# Reshaping a nanobody against the RNase E inhibitor RraB

The surface of ribonuclease E inhibitor RraB that this nanobody covers is a stretch of β-strands bordered by helices and loops. It is rich in acidic side chains, with aromatic ones scattered among them.

The target sequence: MSDETWDWAEQRRDTEFTYAELKKEAGIAPGTVITLDLQFLPAETDSDEEAFMKALSSFGYDVNRYEEDDTVEATVEGVPFTIEDIWVHEERTTKIALARGFAPDGWGFWDPNDDSDEDDADDE

The starting nanobody: QVQLVESGGGLVQAEGSLRLSCLVSGDIFFGRSMGWYRQAPGKQREFVARIFSYRYTRYADSVRGRFTISKDNSKKTLYLQMGSLQPEDTAVYYCRLYSRFDYWGQGTQVTVSS

Structure prediction before any mutation:
């Protein structure tokens, strides 16, 4: 799959939908600074995982690989929770992925000021 | 707080079907991949299925064509529809939410008798 044939409009619509749902359900204010996680899966028989991970790292992303299903995840801190600030990263990482046989599979985030994800598991 | 609670396990005869559920509490269900894993006695936990945020799915070879993973965002619930069950599918099944904290459920037992 190449950058030229990728349905950018569909991906943008999915991001706009996801943003609206997360804003409503999470109760997070627009512009809140978040940590953004972007996920990718191999989409071509000749995908090049090592080259993909290296390229993501060269752009400053923290890169993780899940051995169980070959997922590559790029993480970036300091992102304002707005559609445009998220899209900048999504578009950049998607171009890197498509050139190396990977396809984007969405994004998630967490609020670094929300302590509930770290040490409060025993309260439930 | 994010909590994952599996249900729907039990005893079933070979060739039978079960549907597992994983209820997610917390605000991060949207925008995250989720998956199912299983652990048979004396074996390491193994991947079963994953669903990504765009509804793409991936399956272990051993279950492809027999199991179907899905999400219902309105119910904050992940599902695993298991068909054509065999004794080798006997295991504790865990749901997983992929994040840097890597949340797991407590597991639900599936036992397939011959």
């Amino acid at each position: 799959m190449s950058d030229e044939t990728w349905d950018w409009a569909e991906q943008r619509r999915d991001t706009e939908f996801t943003y609206a749902e997360l804003k409503k359900e999470a109760g997070i204010a627009p512009g809140t600074v978040i940590t953004l996680d972007l996920q990718f899966l191999p989409a071509e028989t000749d995908s090049d995982e090592e080259a993909f991970m290296k390229a993501l790292s060269s752009f400053g992303y923290d890169v993780n690989r899940y051995e169980e299903d070959d997922t590559v995840e790029a993480t970036v801190e300091g992102v304002p929770f707005t559609i445009e600030d998220i899209w900048v990263h999504e578009e950049r990482t998607t171009k890197i992925a498509l050139a190396r046989g990977f396809a984007p599979d969405g994004w998630g985030f967490w609020d670094p000021n929300d302590d509930s994800d770290e040490d409060d598991a025993d309260d439930e | 707080q994010v909590q994952l609670v599996e249900s729907g396990g039990g005893l079933v005869q070979a060739e039978g079907s079960l549907r597992l559920s994983c209820l997610v509490s917390g605000d991060i269900f949207f925008g995250r991949s989720m998956g199912w894993y299983r652990q048979a006695p004396g074996k390491q936990r193994e991947f079963v299925a994953r669903i990504f945020s765009y509804r793409y799915t991936r399956y272990a070879d051993s279950v492809r064509g027999r199991f179907t993973i899905s999400k219902d965002n309105s119910k904050k619930t992940l599902y695993l529809q298991m068909g054509s069950l065999q004794p080798e599918d006997t295991a504790v099944y865990y749901c997983r939410l992929y994040s840097r904290f890597d949340y797991w459920g407590q597991g639900t037992q599936v036992t397939v008798s011959s």

All structures and binding outcomes here are computed, not measured. Each step makes changes to the reference, the best design so far, which at first is the starting nanobody.

## Step 1: p.Phe52Gly + p.Ser53Gly

Once p.Phe52Gly + p.Ser53Gly is introduced, the predicted interaction strengthens greatly. In the binder's CDR2, Phe52 gives up its packing against target Leu41 and Asp105. Where Ser53 only grazed the target, however, Gly53 forms a main-chain hydrogen bond with Asp105, and binder Tyr54 gains contacts with target Thr15 and Trp107. The small, flexible glycines probably let the loop settle closer. Both are carried into the new reference.

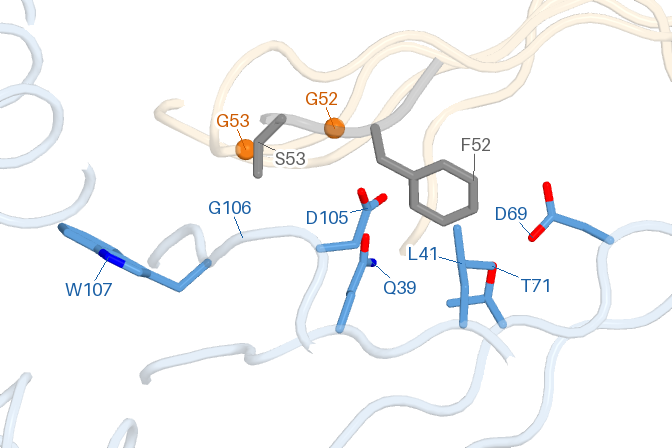
The p.Phe52Gly + p.Ser53Gly changes, with old side chains gray, new ones orange, and target residues including Leu41, Asp105 and Trp107 blue. These views use one predicted model apiece and draw its polar contacts as dashes; only those that persist from model to model count as bonds in the text.

## Step 2: p.Arg50Tyr + p.Arg58Tyr + p.Tyr98Arg

Set against the reference, the p.Arg50Tyr + p.Arg58Tyr + p.Tyr98Arg variant is predicted to bind far more weakly. No reliable pose emerges. In the reference, binder Arg50 forms salt bridges with target Asp69 and Asp105, and binder Tyr98 lies against target Tyr66 and Asp69, so either loss could be costly.

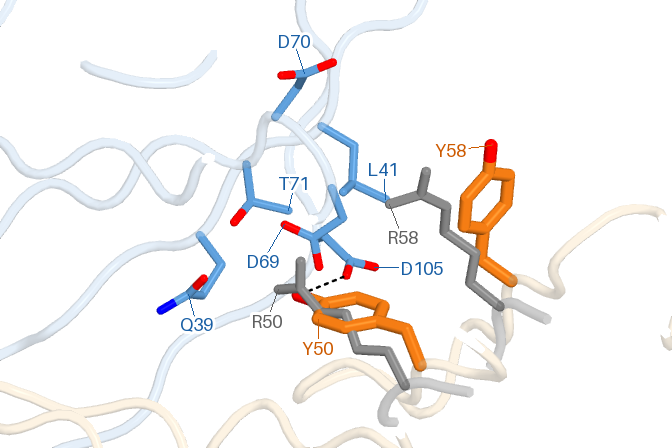
The p.Arg50Tyr + p.Arg58Tyr changes, with target Leu41, Asp69 and Asp105.

## Step 3: p.Ile28Met + p.Gly52Arg

In the presence of p.Ile28Met + p.Gly52Arg, modelled binding appears diminished. Binder residue 28, in CDR1, moves from target Trp110 and Asp114 to Asp117. The new Arg52 rests on target Asp105 through Trp107, but the pose shifts and binder Gly53 loses its main-chain bond, suggesting that bulk displaces the loop.

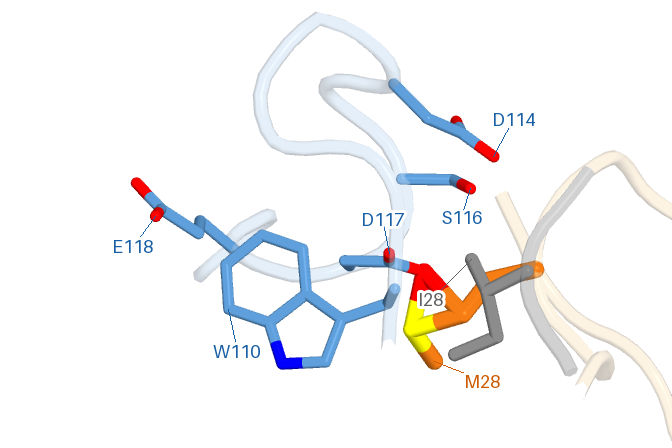
The p.Ile28Met change, with target Trp110, Asp114 and Asp117.

## Step 4: p.Arg55Lys + p.Arg58Trp

Predicted affinity after p.Arg55Lys + p.Arg58Trp stands below that of the reference. Neither CDR2 arginine held the target firmly. Binder Lys55 now brushes target Phe17, while binder Trp58 loses the arginine's light contact with target Leu41, Asp69 and Asp70. These contacts do not readily explain the decline.

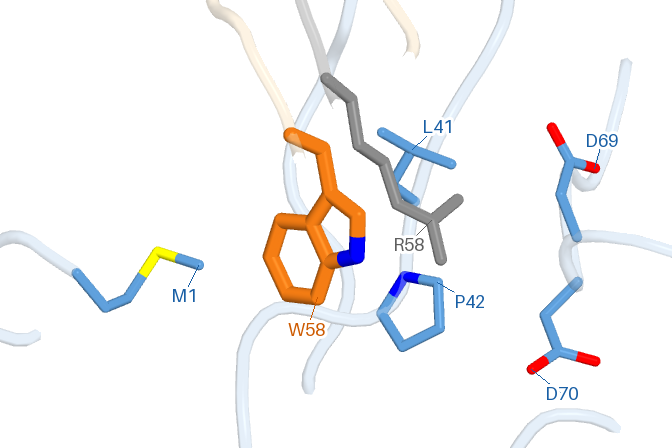
The p.Arg58Trp change, with target Leu41, Asp69 and Asp70.

## Step 5: p.Phe30Arg + p.Tyr56Ile

With p.Phe30Arg + p.Tyr56Ile in place, the computed interaction weakens. Binder Arg30 forms salt bridges with target Glu21 and Glu25, but lacks the old ring's packing against Ala26 and Phe109 and the main-chain bond to Phe109. Binder Ile56 has no hydroxyl to bond with target Asp14. The new charge pairs apparently cannot repay these losses.

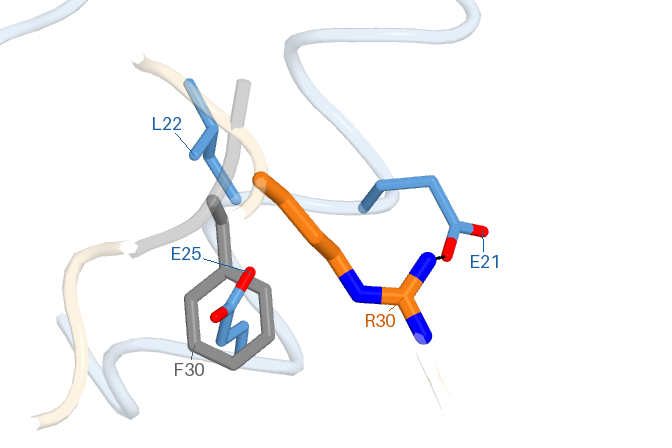
The p.Phe30Arg change near target Glu21, Leu22 and Glu25, with the old binder laid onto the new pose.

## Step 6: p.Arg50Leu + p.Tyr103Trp

Compared with the reference, the p.Arg50Leu + p.Tyr103Trp variant is expected to bind far more weakly. It cannot be placed with confidence. Binder Tyr103 had no lasting contact, so suspicion falls on position 50, where leucine can replace neither the salt bridges nor the hydrogen bonds to target Gln39 and Thr71.

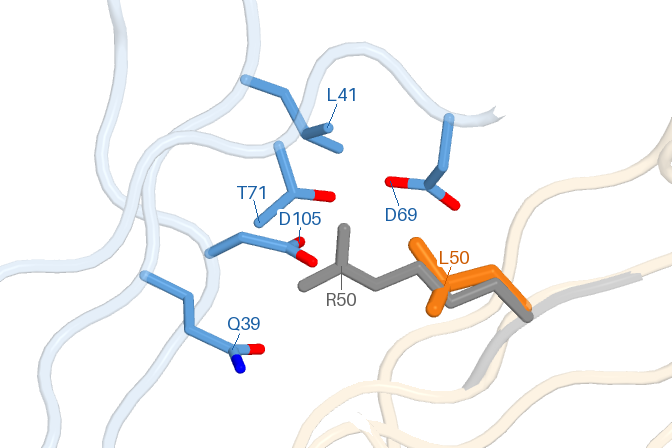
The p.Arg50Leu change laid onto the earlier design's pose, with target Gln39, Asp69, Thr71 and Asp105.

## Step 7: p.Ser33His + p.Phe101Tyr + p.Asp102Val

With p.Ser33His + p.Phe101Tyr + p.Asp102Val present, predicted binding appears reduced. Binder His33 keeps a hydrogen bond to target Gln39 and adds packing against Trp107. In CDR3, Val102 loses the aspartate's contact with target Tyr66, and binder residue 101 stays unengaged. Binder Tyr54 also loses its hydrogen bonds to target Thr15 and Glu90, which may outweigh the gains.

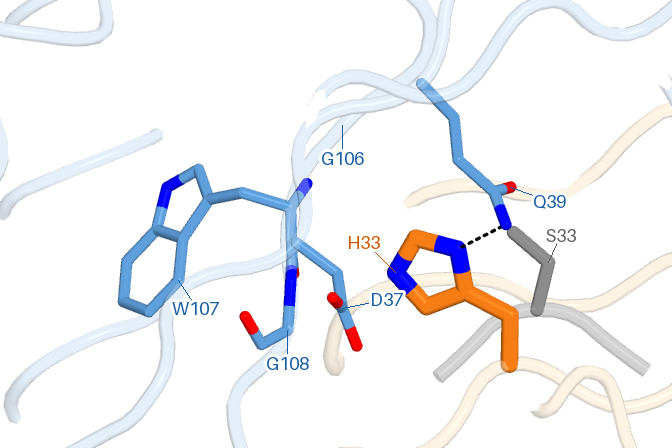
The p.Ser33His change, with target Gln39 and Trp107.

## Step 8: p.Gly53Trp + p.Arg100Leu

Computed affinity after p.Gly53Trp + p.Arg100Leu falls far below that of the reference. There is no dependable pose to inspect. Binder Arg100 only skimmed the target, whereas Gly53 bonded to the backbone of target Asp105, a close approach that probably leaves no room for tryptophan.

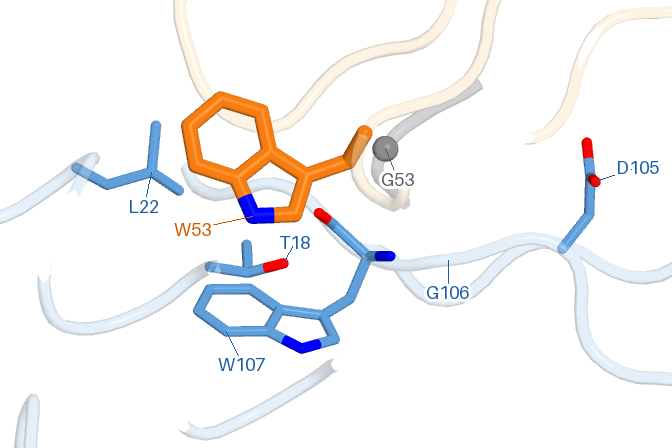
The p.Gly53Trp change laid onto the earlier design's pose, with target Asp105, Gly106 and Trp107.

## Step 9: p.Phe30Arg + p.Tyr54Arg + p.Arg58Phe

Once p.Phe30Arg + p.Tyr54Arg + p.Arg58Phe is introduced, the predicted interaction weakens sharply, leaving the pose uncertain. In the reference, binder Tyr54 nestles among target Gln11, Asp14 and Asp105 through Trp107, hydrogen-bonding to Thr15 and Glu90. Removing it along with binder Phe30 plausibly takes aromatic support from both CDR1 and CDR2.

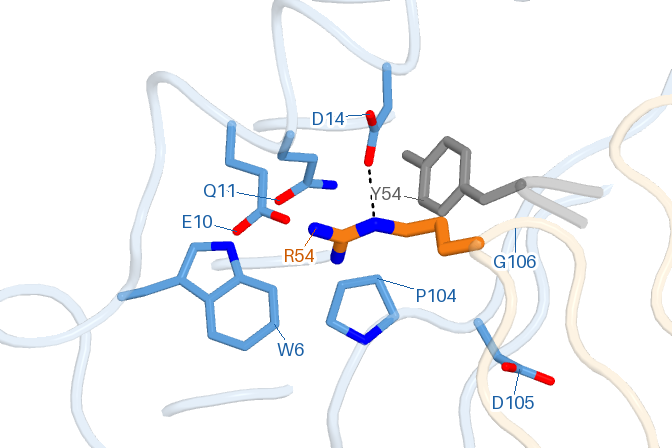
The p.Tyr54Arg change, with target Gln11, Asp14 and Asp105.

## Step 10: p.Ile28Asn + p.Arg96Trp

The p.Ile28Asn + p.Arg96Trp variant and the reference are predicted to bind about equally. Binder Asn28 trades packing against target Trp110 for backbone hydrogen bonds with Asp111 and Asp114. Binder Trp96 trades a bond to the backbone of target Glu67 for packing against Tyr66. The exchanges may balance, and neither is kept.

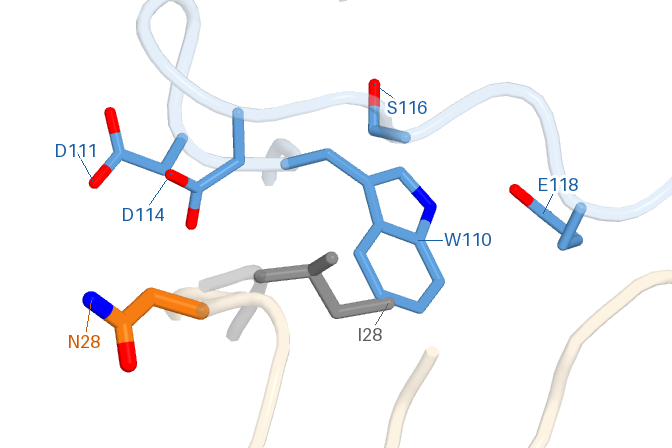
The p.Ile28Asn change, with target Trp110, Asp111 and Asp114.

## Step 11: p.Phe30Asp + p.Arg32Thr + p.Gly53Ser

In the presence of p.Phe30Asp + p.Arg32Thr + p.Gly53Ser, computed binding appears diminished. Binder Asp30 brings a like charge near target Glu21, binder Thr32 loses the salt bridge to target Asp37, and binder Ser53 lacks the main-chain bond to target Asp105. Any of these could contribute.

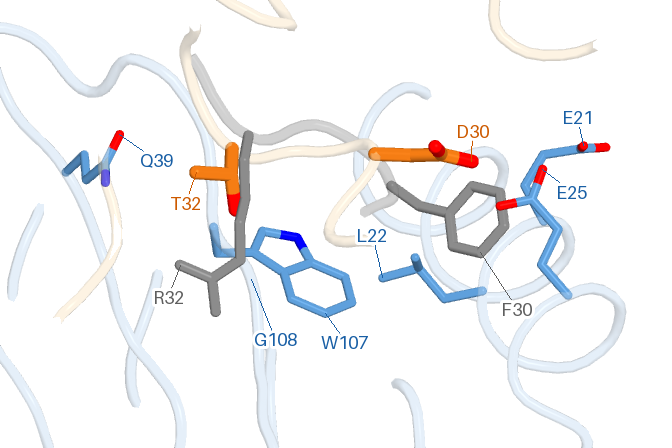
The p.Phe30Asp + p.Arg32Thr changes near target Glu21, Gln39 and Trp107, with the old binder laid onto the new pose.

## Step 12: p.Arg50Asn + p.Tyr54Phe + p.Tyr98Glu

Expected affinity after p.Arg50Asn + p.Tyr54Phe + p.Tyr98Glu lies below that of the reference. In the binder, Asn50 loses the salt bridges, and Phe54 keeps much of its packing but has no hydroxyl for target Thr15 and Glu90. Binder Glu98 bonds to target Thr71 but puts negative charge beside Asp69. Polar complementarity seems to suffer at each site.

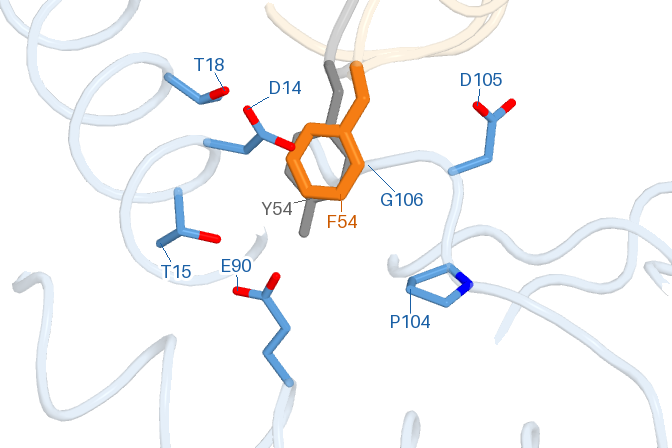
The p.Tyr54Phe change, with target Asp14, Thr15, Glu90 and Asp105.

## Step 13: p.Arg55Gly + p.Ser99Phe

With p.Arg55Gly + p.Ser99Phe in place, the modelled interaction strengthens. In CDR3, Ser99 made a backbone hydrogen bond to target Tyr66; the phenylalanine instead lies against target Trp110. Binder position 55 has no stable contact before or after. Aromatic packing is the visible explanation, although glycine may also ease the CDR2 turn. Both changes enter the reference.

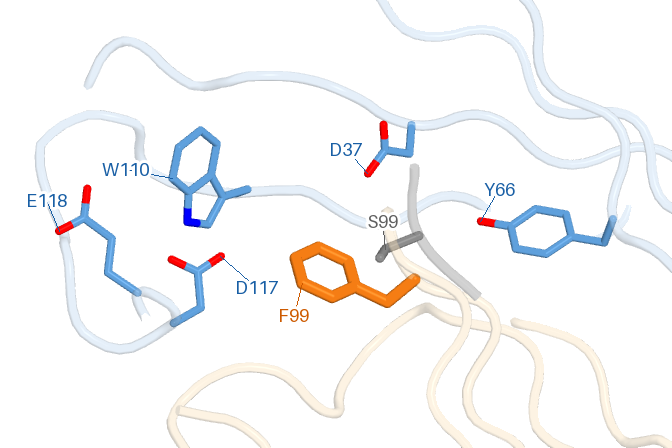
The p.Ser99Phe change, with target Tyr66 and Trp110.

## Step 14: p.Arg32Lys + p.Tyr56Arg

Against the updated reference, the p.Arg32Lys + p.Tyr56Arg variant is predicted to bind about the same. Binder Lys32 preserves salt bridges to target Asp37 and Glu73, though not the bond to the Phe109 backbone, suggesting that charge matters most here. Binder Arg56 replaces hydrogen bonds to target Glu10 and Asp14 with a salt bridge to Asp14. The reference stays as it is.

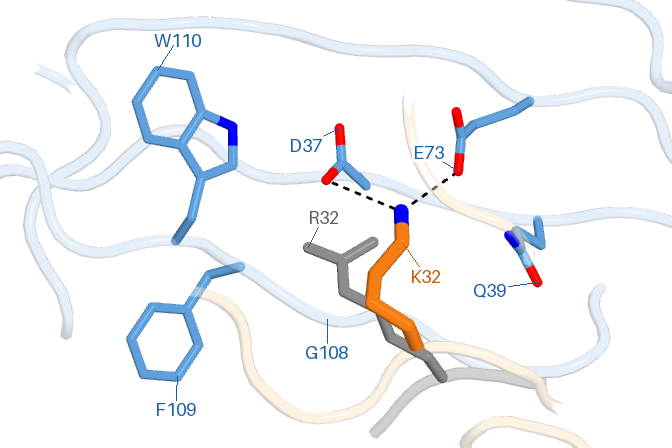
The p.Arg32Lys change, with target Asp37, Glu73 and Phe109.

## Step 15: p.Tyr54Glu + p.Arg58Tyr

With p.Tyr54Glu + p.Arg58Tyr present, predicted binding appears greatly reduced. Binder Glu54 loses much of the ring's packing and places negative charge near target Glu90, formerly a hydrogen-bond partner. Binder Tyr58 keeps contact with target Leu41 and adds a bond to Asp105, making the glutamate the likelier cause.

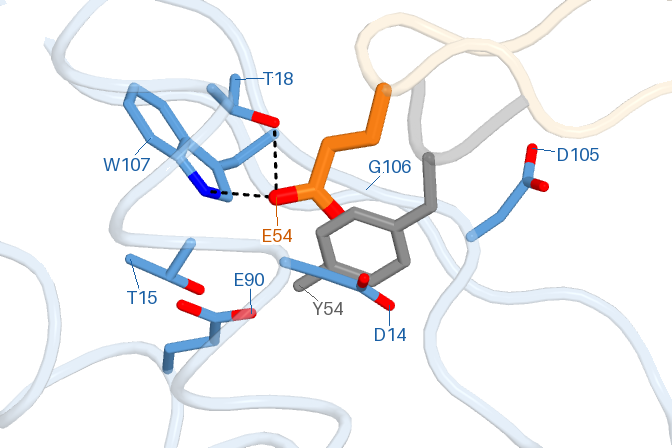
The p.Tyr54Glu change, with target Asp14, Thr18 and Glu90.

## Step 16: p.Tyr54Arg + p.Arg58Phe

Modelled affinity after p.Tyr54Arg + p.Arg58Phe stands far below that of the reference. Binder Arg54 gains a salt bridge to target Asp14 but loses Glu90, Pro104, Gly106 and Trp107, while binder Phe58 leaves target Leu41. Even on an acidic surface, positive charge seems a poor substitute for a well-fitted ring.

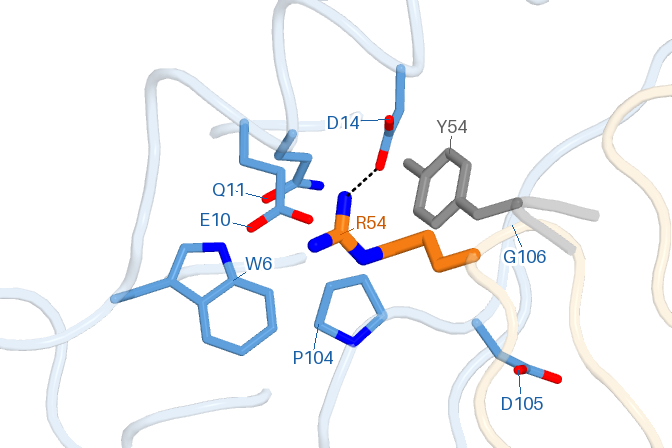
The p.Tyr54Arg change, with target Asp14, Pro104 and Gly106.

## Step 17: p.Gly52Phe + p.Arg58Asn

Once p.Gly52Phe + p.Arg58Asn is introduced, the computed interaction weakens greatly, and no trustworthy pose remains. Restoring the binder's original Phe52 may crowd CDR2 away from target Asp105. Binder Arg58, which rested on target Leu41, is also gone, so the causes cannot be separated.

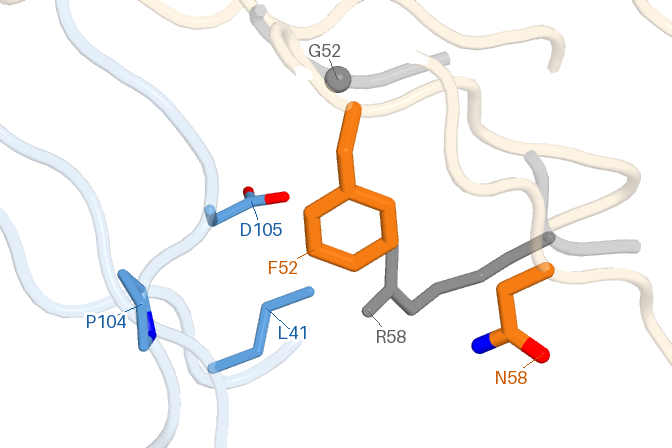
The p.Gly52Phe + p.Arg58Asn changes, with target Leu41, Pro104 and Asp105.

## Step 18: p.Arg58Leu + p.Phe99Tyr

Next to the reference, the p.Arg58Leu + p.Phe99Tyr variant is expected to bind more weakly. Binder Tyr99 still meets target Trp110 and adds a backbone bond to Tyr66, but binder Leu58 scarcely reaches target Leu41. Binder Arg32 and Ser33 also lose hydrogen bonds. Those losses, or the reduced positive charge, may be responsible.

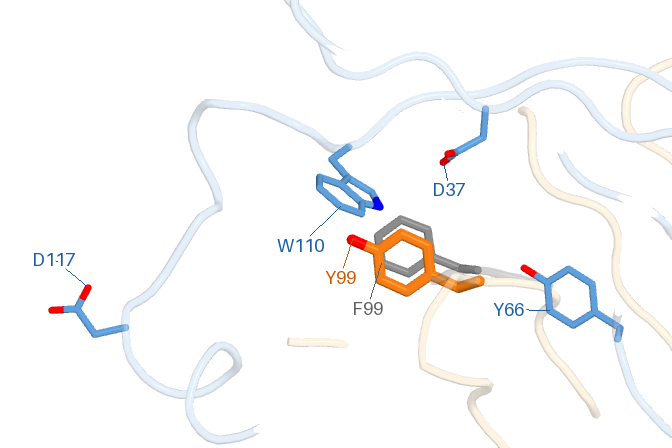
The p.Phe99Tyr change, with target Tyr66 and Trp110.

## Step 19: p.Phe30Tyr + p.Thr57Pro + p.Phe101Tyr

In the presence of p.Phe30Tyr + p.Thr57Pro + p.Phe101Tyr, predicted binding appears enhanced. Binder Phe30 lay against target Leu22 and Glu25; the tyrosine meets Glu25, Ala26 and Phe109, with a main-chain bond to Phe109. Binder Lys76, in the framework, gains a salt bridge to target Glu25. Binder Pro57 and Tyr101 make no lasting contact but could help by shaping their loops. All three changes are kept.

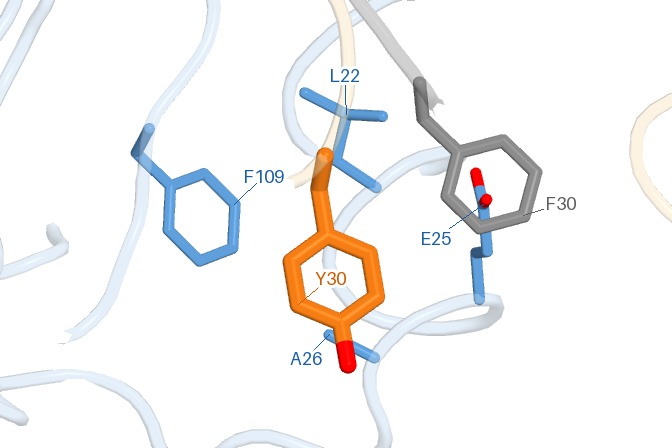
The p.Phe30Tyr change, with target Leu22, Glu25, Ala26 and Phe109.

## The resulting design

The best design carries p.Phe30Tyr + p.Phe52Gly + p.Ser53Gly + p.Arg55Gly + p.Thr57Pro + p.Ser99Phe + p.Phe101Tyr. It is predicted to bind far better than the starting nanobody, with a confidently modelled interface.

Its sequence: QVQLVESGGGLVQAEGSLRLSCLVSGDIFYGRSMGWYRQAPGKQREFVARIGGYGYPRYADSVRGRFTISKDNSKKTLYLQMGSLQPEDTAVYYCRLYFRYDYWGQGTQVTVSS

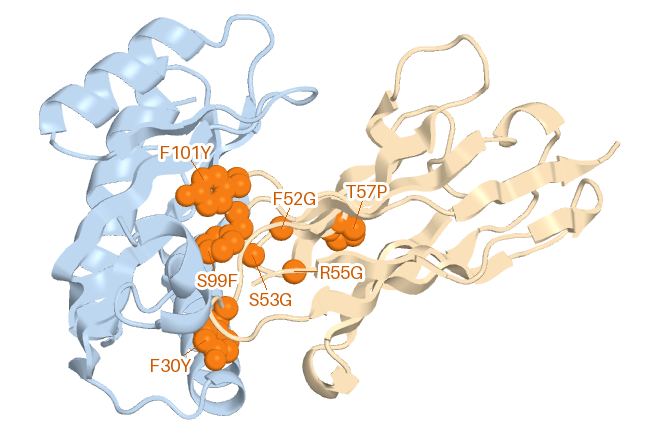
The final complex, with the target pale blue, the binder pale orange and side chains that differ from the start as orange spheres.

## What RraB wants from a binder

Because the changes came in groups, preferences at single positions are inferences. In CDR2, the predictions favor glycines at 52 and 53, allowing a main-chain bond to target Asp105, and tyrosine at 54, whose ring covers target Pro104 through Trp107 while its hydroxyl can reach Glu90.

They favor positive charge where it has specific partners: binder Arg50 for target Asp69 and Asp105, and arginine or lysine at binder position 32 for target Asp37. Binder Arg58 also seems worth keeping, since every variant replacing it fares worse. Aromatic side chains complete the interface, with binder Tyr30 against target Phe109, binder Tyr98 against target Tyr66, and binder Phe99 against target Trp110.

The predictions disfavor bulk at binder positions 52 and 53, losing Arg50, acidic side chains at 30, 54 or 98, and giving up the rings at 30 or 54 for arginine merely because the target is acidic.